Nanobody variants against an Imm33-like domain-containing protein

The target is an Imm33-like domain-containing protein from Pseudomonadota, and the sequence used here may be one domain of the full protein. Its site is a surface of strands and neighboring loops, where aromatic and aliphatic side chains lie among several acidic ones.

Target sequence: MTAPTAPTPQQKAVCDRYGLPVLVPEDMIAVALATLGRSPIYGTRIALPEGGNVSWFIHCGDYSDAEDFYQPVHAEHLHERLPHVMNYLCLPAGARFIIDTEGYEDVWIEAPDPGTAEAP

Starting binder, a nanobody (VHH) of 119 residues: EVQLLESGGGEVQPGGSLRLSCAASGFTISDYVVSWYRQAPGKQREWVSHITPYGRTNYAESVKGRFTISRDNAKNTLYLQMSSLRAEDTAVYYCARESIIGGIPKLVWGQGTLVTVKP

This is the structural model for those sequences.
Amino acid sequence: MTAPTAPTPQQKAVCDRYGLPVLVPEDMIAVALATLGRSPIYGTRIALPEGGNVSWFIHCGDYSDAEDFYQPVHAEHLHERLPHVMNYLCLPAGARFIIDTEGYEDVWIEAPDPGTAEAP
Amino acid sequence: EVQLLESGGGEVQPGGSLRLSCAASGFTISDYVVSWYRQAPGKQREWVSHITPYGRTNYAESVKGRFTISRDNAKNTLYLQMSSLRAEDTAVYYCARESIIGGIPKLVWGQGTLVTVKP
């Protein structure tokens, strides 16, 4: 299916609302599956690493340092588990979102972390 | 270099109030989502509240109407004003910011400040 190469009207609308360019997501999304059903829903899109295939990281509510906190999920299946995030997946690298099921939405671009970027 | 230093914890009576502070260094607090989490003894760390760069706030249902998150950008400091405190609010409170570490978003935590609500 070639649908991932063309953003939906809703995906474009989110980018337009915040004055951001459109970036089609990769086929794979990192999701903290153990957190599903909690609120709010956090999304972070990093710049795609060289050789990598995941830029989106999504978790709900609580955070854990567990090594297996994030699990890979095919983007085509994401609507089954997290339908509320689908409209945000075309936000560009560096984007963050926080949403819930009751209409809360915040979206922004986060500056690169100077601490990690400056580490020798 | 990113550091978060919590303070203001202590013992308080049920129904009482307490204000927590989190001094941030190594970054400009208004450029990031900064959050409060808490961890009661024997429990997992749970999200309490956050404030976004645009100043939007949200709260866990268990604290809505009782806690207020705010920041003072001139002091680079995050606050949590807690009122109507209950025994279940007893926990170590942490402020946190997300950072990209090893290509993965991770939370950077402060050392925490203990809040004890005496029964």
């Amino acid at each position: 299916m070639t649908a991932p190469t063309a953003p939906t009207p809703q995906q474009k609308a989110v980018c337009d609302r915040y004055g951001l360019p459109v970036l089609v997501p990769e086929d794979m999304i990192a999701v903290a599956l153990a957190t599903l059903g909690r609120s709010p829903i956090y999304g972070t899109r990093i710049a795609l690493p060289e050789g990598g295939n995941v830029s989106w990281f999504i978790h709900c509510g609580d955070y854990s340092d567990a090594e297996d906190f994030y699990q890979p999920v095919h983007a085509e299946h994401l609507h089954e588990r997290l339908p509320h995030v689908m409209n945000y997946l075309c936000l560009p690298a560096g984007a963050r979102f926080i949403i819930d099921t009751e209409g809360y939405e915040d979206v922004w671009i986060e500056a690169p972390d100077p601490g990690t970027a400056e580490a020798p | 270099e990113v550091q978060l230093l919590e303070s203001g914890g202590g013992e308080v009576q049920p129904g009482g109030s307490l204000r927590l502070s989190c001094a941030a260094s190594g970054f400009t607090i208004s450029d990031y989502v900064v959050s409060w989490y808490r961890q009661a003894p024997g429990k997992q760390r749970e999200w309490v509240s956050h404030i976004t760069p645009y100043g939007r706030t949200n709260y866990a249902e268990s604290v809505k109407g009782r806690f207020t998150i705010s920041r003072d950008n001139a002091k680079n400091t995050l606050y949590l004003q807690m009122s109507s405190l209950r025994a279940e609010d007893t926990a170590v409170y942490y402020c946190a910011r997300e950072s990209i570490i090893g290509g993965i978003p991770k939370l950077v935590w402060g050392q925490g400040t203990l809040v004890t609500v005496k029964p």

All structures and outcomes here are computed predictions, untested by experiment. Residues are numbered sequentially along each chain, without an antibody numbering scheme.

All three of the nanobody's binding loops reach the target. CDR1 lies against target Ile98, Trp108 and Glu110, and CDR2 meets target Tyr42 and the stretch from Tyr104 to Trp108. CDR3 covers target Phe57, Tyr63 and Tyr70 and pairs with charged residues nearby. Each mutant is made from the baseline, the best design so far, and compared with it. The first baseline is the starting design.

The first mutant changes Thr57 to Ile in CDR2 and Leu107 to Ser in CDR3. The pair makes predicted binding much weaker. In the baseline, Thr57 only grazes target Tyr104, while Leu107 rests against target Tyr63. The mutant cannot be placed reliably on the target, so its contacts are unknown. A small polar serine would give up leucine's nonpolar contact with the ring, but the two changes cannot be judged separately.

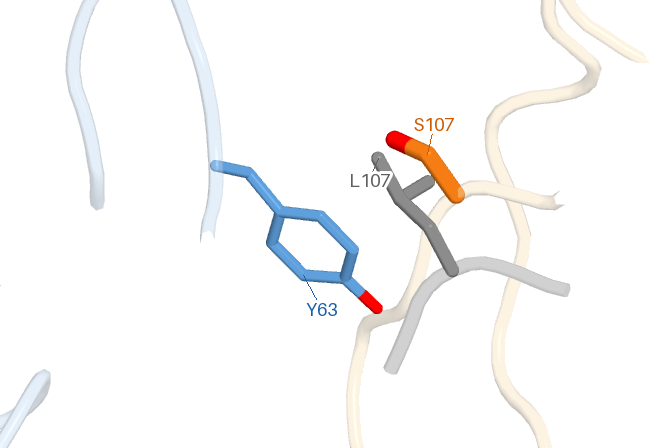
Binder Leu107 to Ser beside target Tyr63, with the old side chain in gray, the new one in orange and the target's residues in blue. Only one of the repeated predictions is pictured each time, with dashes for its possible hydrogen bonds; a bond that most other predictions lack is treated as absent in the text.

For Thr52 to Tyr in CDR2, the predicted effect on binding is strongly unfavorable. Thr52 sits against target Asp106 and hydrogen-bonds to it, and with tyrosine no dependable bound structure emerges. Both residues have a hydroxyl, but tyrosine carries it at the far end of a large ring, probably too far out for the same bond.

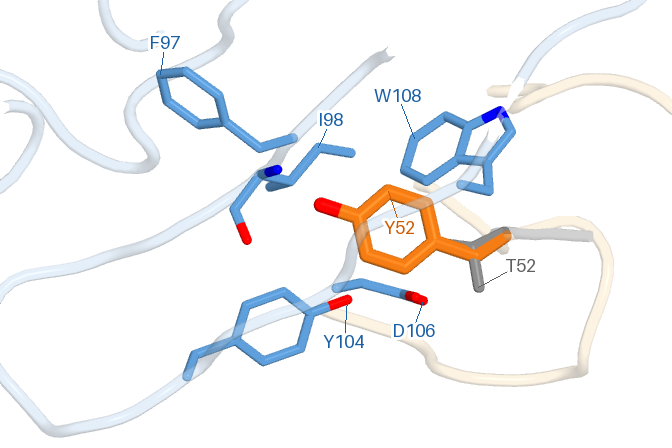
Thr52 to Tyr, laid onto the baseline's pose, with target Phe97, Ile98, Tyr104, Asp106 and Trp108.

What Pro105 to Trp in CDR3 does is sharply reduce predicted binding. Proline fits against target Thr44 and Phe57, whereas the mutant's position on the target is uncertain. Tryptophan may be too bulky here, and it also removes the constraint that proline's ring puts on the loop backbone.

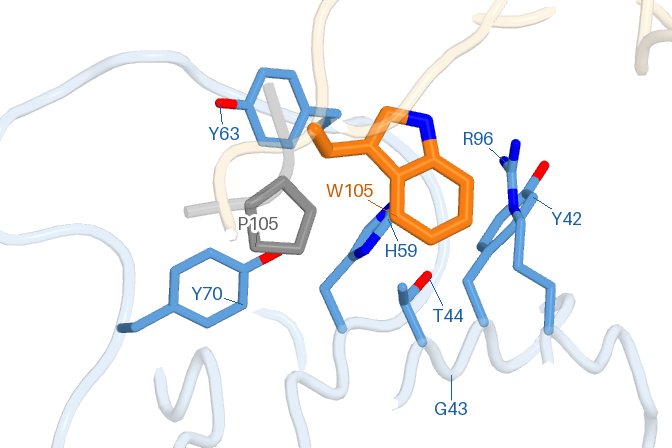
Pro105 to Trp among target residues including Tyr42, Thr44, His59, Tyr63 and Tyr70.

After Pro105 to Leu, the binder is predicted to hold the target far more loosely than the baseline does. No convincing complex forms to show whether leucine can take over the contacts with target Thr44 and Phe57. Leucine is nonpolar and much smaller than tryptophan, which suggests that hydrophobicity alone cannot replace proline's compact shape or rigidity.

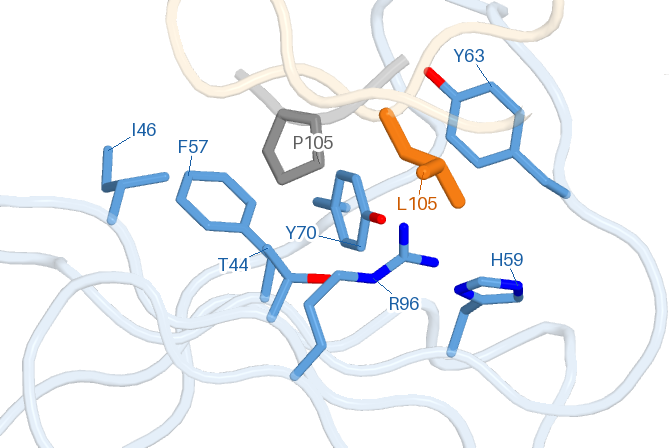
Pro105 to Leu among target residues including Thr44, Ile46, Phe57 and Tyr70.

Pro105 to Glu makes computed binding much weaker. Again the bound arrangement is unresolved. Burying a charge against target Phe57 would be costly, but aromatic, aliphatic and acidic replacements all fare badly, so the simplest inference is that losing proline is itself the problem.

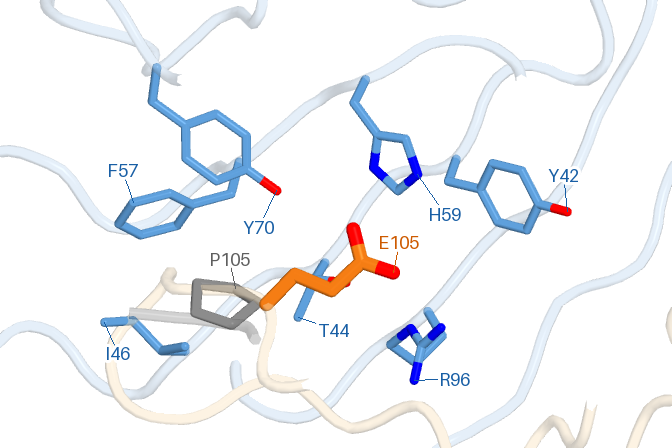
Pro105 to Glu, laid onto the baseline's pose, near target Thr44, Phe57, Tyr70 and Arg96.

The modelled effect of Ser99 to Thr, in CDR3, is strongly unfavorable to binding. Ser99 hydrogen-bonds to target Asp113, and the mutant yields no trustworthy placement. Threonine keeps the hydroxyl and adds only a methyl group. That branch might crowd the loop or turn the hydroxyl away, but the contacts do not explain so large a loss.

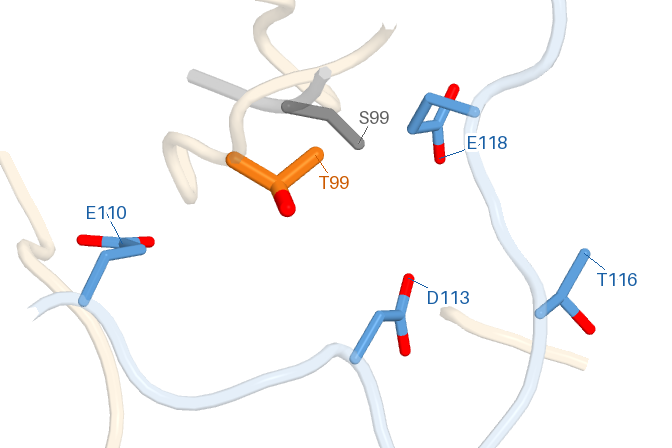
Ser99 to Thr with target Glu110, Asp113, Thr116 and Glu118.

What Tyr54 to Arg in CDR2 does is boost predicted binding. Tyrosine only brushes target Asp106, Val107 and Trp108, whereas arginine lies against Asp106 and forms a salt bridge with it. A flexible, positive side chain seems better matched to this acidic spot. Elsewhere, binder Tyr37 in the framework now contacts target Tyr63 and hydrogen-bonds to its backbone, and binder Ser99 gains a hydrogen bond to target Thr116. These may also contribute. This mutant becomes the baseline.

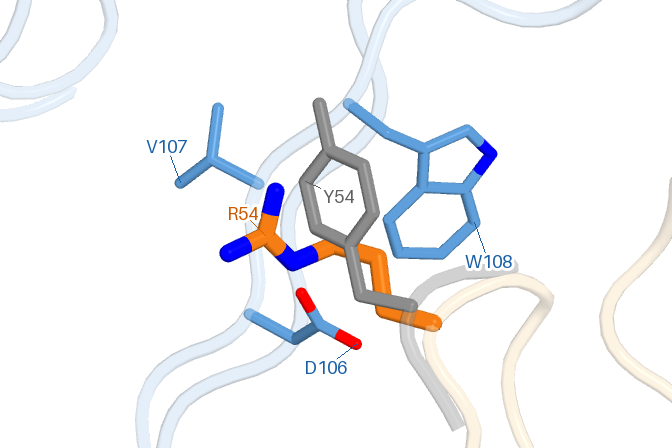
Tyr54 to Arg with target Asp106, Val107 and Trp108.

After Glu98 to Lys in CDR3, the binder is expected to hold on about as tightly as the baseline does. Glutamate hydrogen-bonds to target Thr44 and forms a salt bridge with target Arg96. Lysine instead hydrogen-bonds to target His59 and leans on target Tyr63, while binder Tyr37 loses both its contacts with that tyrosine. The new contacts appear to offset the lost ones despite the reversed charge. The baseline keeps Glu98.

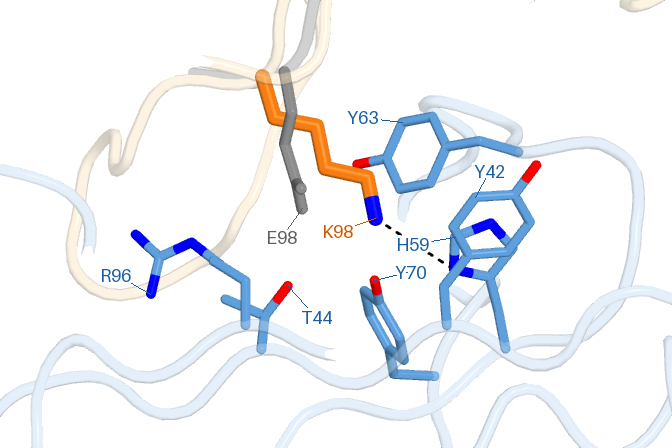
Glu98 to Lys with target Tyr42, Thr44, His59, Tyr63, Tyr70 and Arg96.

Thr52 to Lys together with Pro105 to Leu makes predicted binding much weaker. The baseline's contacts, from Thr52 to target Asp106 and from Pro105 to target Thr44 and Phe57, give way to an ill-defined complex. Lysine might in principle pair with the aspartate, but it brings no rescue. Since Pro105 to Leu is very damaging alone, this says little about lysine at position 52.

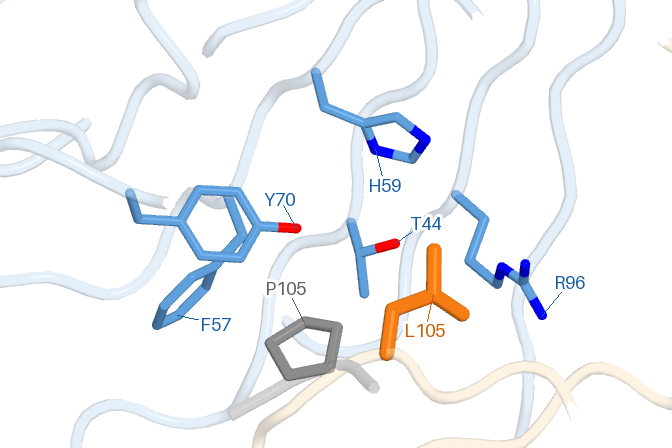
Pro105 to Leu in the double mutant, with target Thr44, Phe57, His59, Tyr70 and Arg96.

For Pro105 to Leu combined with Leu107 to Lys, the computed effect on binding is strongly unfavorable. There is no reliable pose from which to read new contacts. Lysine puts a charge where leucine lies against target Tyr63, which may add to the harm, though the missing proline could account for the result by itself.

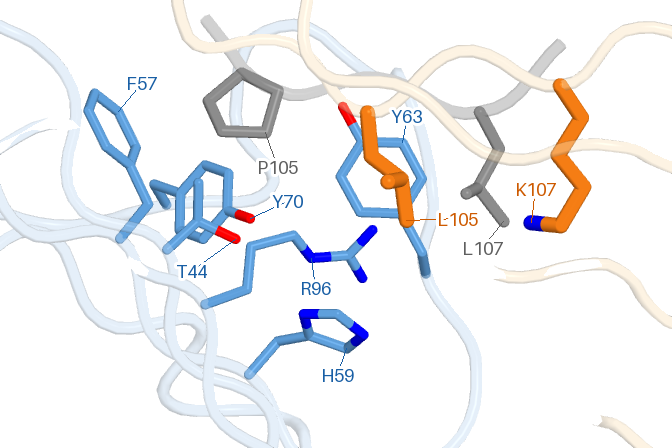
Pro105 to Leu and Leu107 to Lys with target Thr44, Phe57, His59, Tyr63, Tyr70 and Arg96.

Changing Asn58 to His in CDR2 boosts predicted binding. Asparagine rests against target Tyr104. Histidine keeps that contact, reaches target Pro40 and hydrogen-bonds to target Asp100. Its ring offers both a flat packing surface and a hydrogen-bond donor, which plausibly suits a spot bordered by an aromatic and an acidic residue. Binder Ser99 loses its bond to target Thr116, so that bond seems dispensable. His58 joins Arg54 in the baseline.

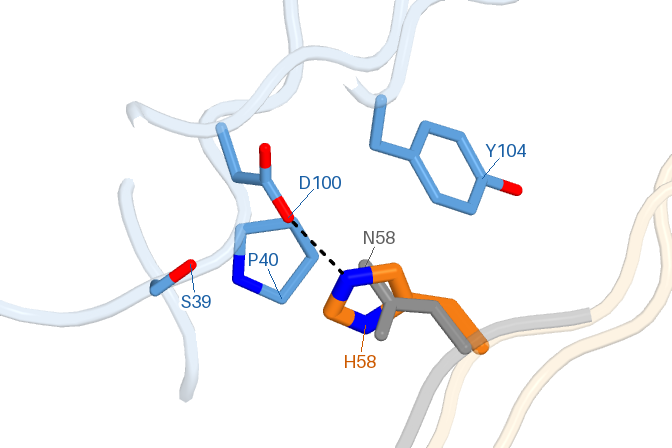
Asn58 to His with target Ser39, Pro40, Asp100 and Tyr104.

After Gly102 to Trp in CDR3, the modelled binder holds on far more loosely than the baseline does. Glycine makes no lasting contact with the target, and tryptophan gains one with target Glu118. However, binder Ile104 comes away from target Phe57 and Tyr70, and binder Tyr37 loses its hydrogen bond to the backbone of target Tyr63. Glycine probably permits a loop shape that seats Ile104, so a residue can matter without touching the target.

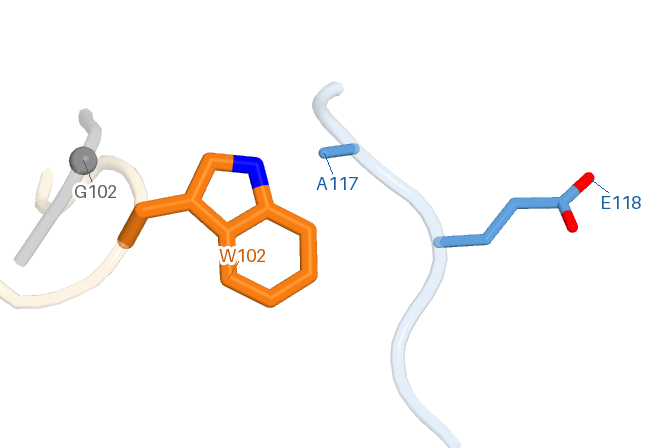
Gly102 to Trp with target Ala117 and Glu118.

Ile100 to Pro in CDR3 makes predicted binding weaker. Isoleucine touches target Ile46, while proline finds no stable partner. Binder Tyr32 also loses its contacts with target Glu110 and the backbone of target Pro112, and binder Arg97 loses its salt bridge to target Asp113. A new hydrogen bond from the backbone of binder Pro105 to target Tyr63 does not compensate. Such scattered effects suggest that proline reshapes the loop.

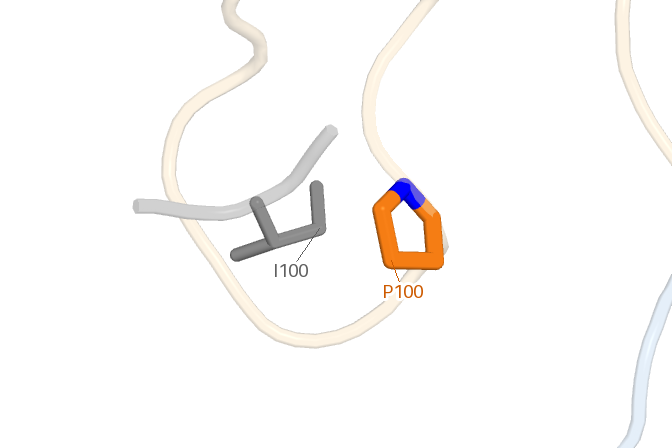
Ile100 to Pro, with the old binder laid onto the new pose and no target residue near enough to draw.

For Arg56 to Lys in CDR2, the predicted effect on binding is essentially null. Both side chains lie along target Tyr104 and Asp106, and both residues hydrogen-bond to the backbone of target Glu105. Binder His50 picks up packing against target Tyr104 without evident benefit. Either long, positive residue seems to serve, and Arg56 stays.

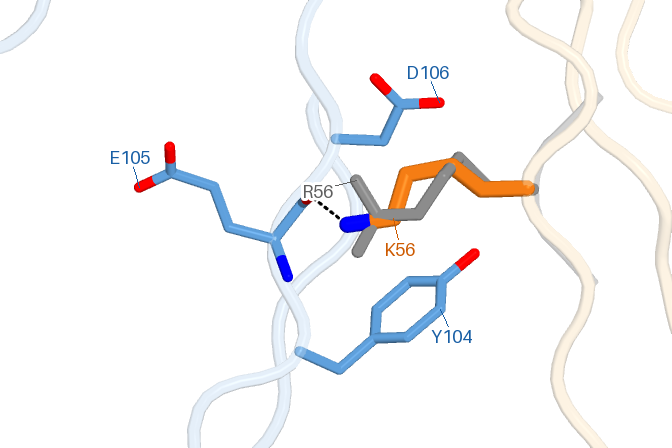
Arg56 to Lys with target Tyr104, Glu105 and Asp106.

What Leu107 to Gln does is greatly reduce predicted binding. Leucine's contact with target Tyr63 gives way to a complex too uncertain to interpret. Glutamine is similar in size but ends in a polar amide, so this single change suggests that the tyrosine ring needs a nonpolar partner. The double mutants with serine or lysine here are consistent with that reading.

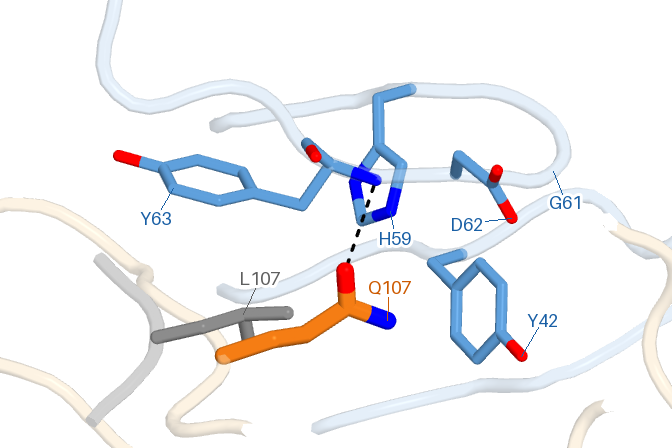
Leu107 to Gln with target Tyr42, His59, Gly61, Asp62 and Tyr63.

After Arg54 to Lys and Leu107 to Met, the binder is predicted to hold the target more tightly than the baseline does. Lys54 retains the packing and salt bridge with target Asp106 and adds a hydrogen bond to the backbone of target Val107. Met107, nonpolar like leucine, stays against target Tyr63, while binder His58 loses contact with target Pro40. The gain could come from the added bond, methionine's flexible fit or both, since neither change is tested alone. Both are carried forward.

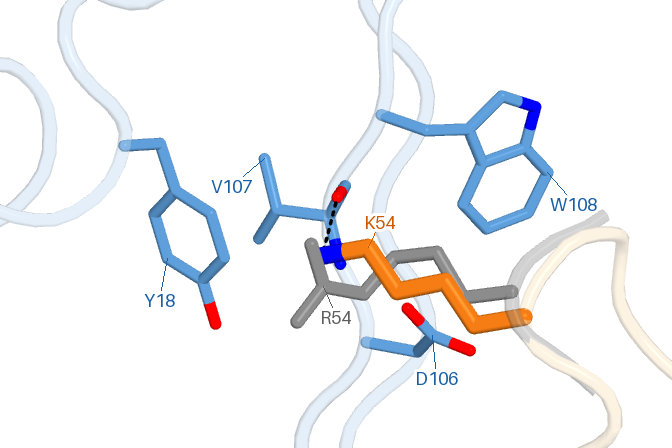
Arg54 to Lys with target Tyr18, Asp106, Val107 and Trp108.

Ile100 to Trp makes modelled binding much weaker. Isoleucine meets target Ile46, but the tryptophan mutant has no well-defined place on the target. Its large ring may not fit the available space. Taken with the proline result, this suggests that position 100 favors a moderate aliphatic side chain that leaves the backbone undisturbed. Ile100 stays.

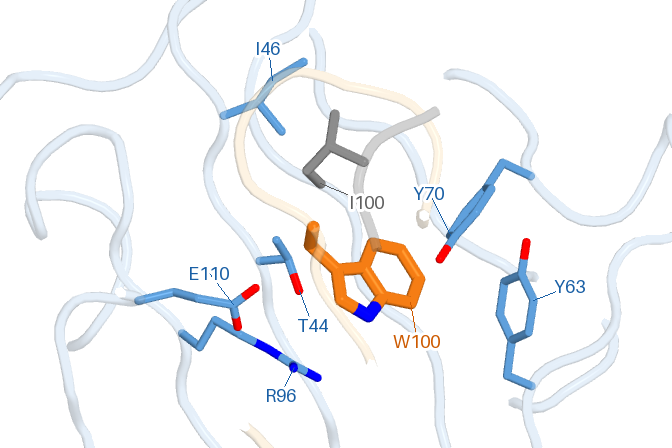
Ile100 to Trp with target Thr44, Ile46, Tyr63, Tyr70, Arg96 and Glu110.

The best design overall differs from the start by Tyr54 to Lys, Asn58 to His and Leu107 to Met. Its predicted binding is far better than that of the starting design, although confidence in the modelled interface is only moderate.

Final sequence: EVQLLESGGGEVQPGGSLRLSCAASGFTISDYVVSWYRQAPGKQREWVSHITPKGRTHYAESVKGRFTISRDNAKNTLYLQMSSLRAEDTAVYYCARESIIGGIPKMVWGQGTLVTVKP

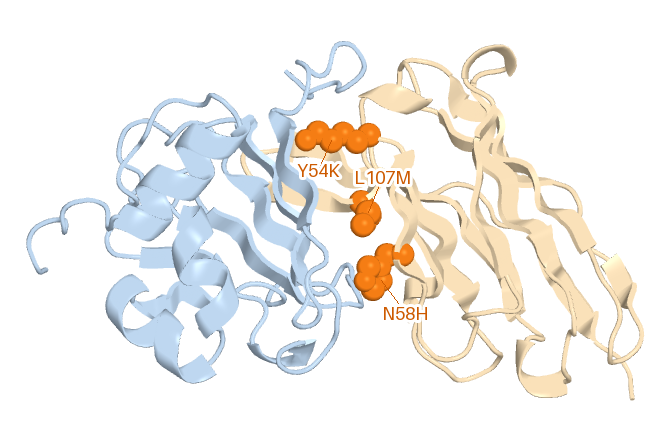
The whole final complex, with the target in pale blue, the binder in pale orange and the side chains that differ from the start as orange spheres.

Against this target, the predictions favor a CDR2 that complements the acidic residues of the site. That means lysine or arginine at binder positions 54 and 56 beside target Asp106, the short hydroxyl-bearing Thr52 bonded to the same aspartate, and histidine at 58 between target Asp100 and Tyr104. In CDR3 they favor nonpolar side chains of modest size: Ile100 on target Ile46, Ile104 on target Phe57 and Tyr70, Pro105 on target Thr44 and Phe57, and methionine or leucine at 107 on target Tyr63. Binder Arg97 and Ser99 hold target Asp113, while binder position 98 accepts either glutamate or lysine. Binder Tyr32, Val33 and His50, with framework residues Tyr37, Trp47 and Trp109, supply further contacts, though no mutant tests them directly.

The predictions argue against a bulky ring at binder positions 52, 100 or 102, proline at 100, a polar side chain at 107, replacing Pro105, and even the small step from serine to threonine at 99. They favor preserving the shape and nonpolar contacts of CDR3 while adding salt bridges and hydrogen bonds from CDR2.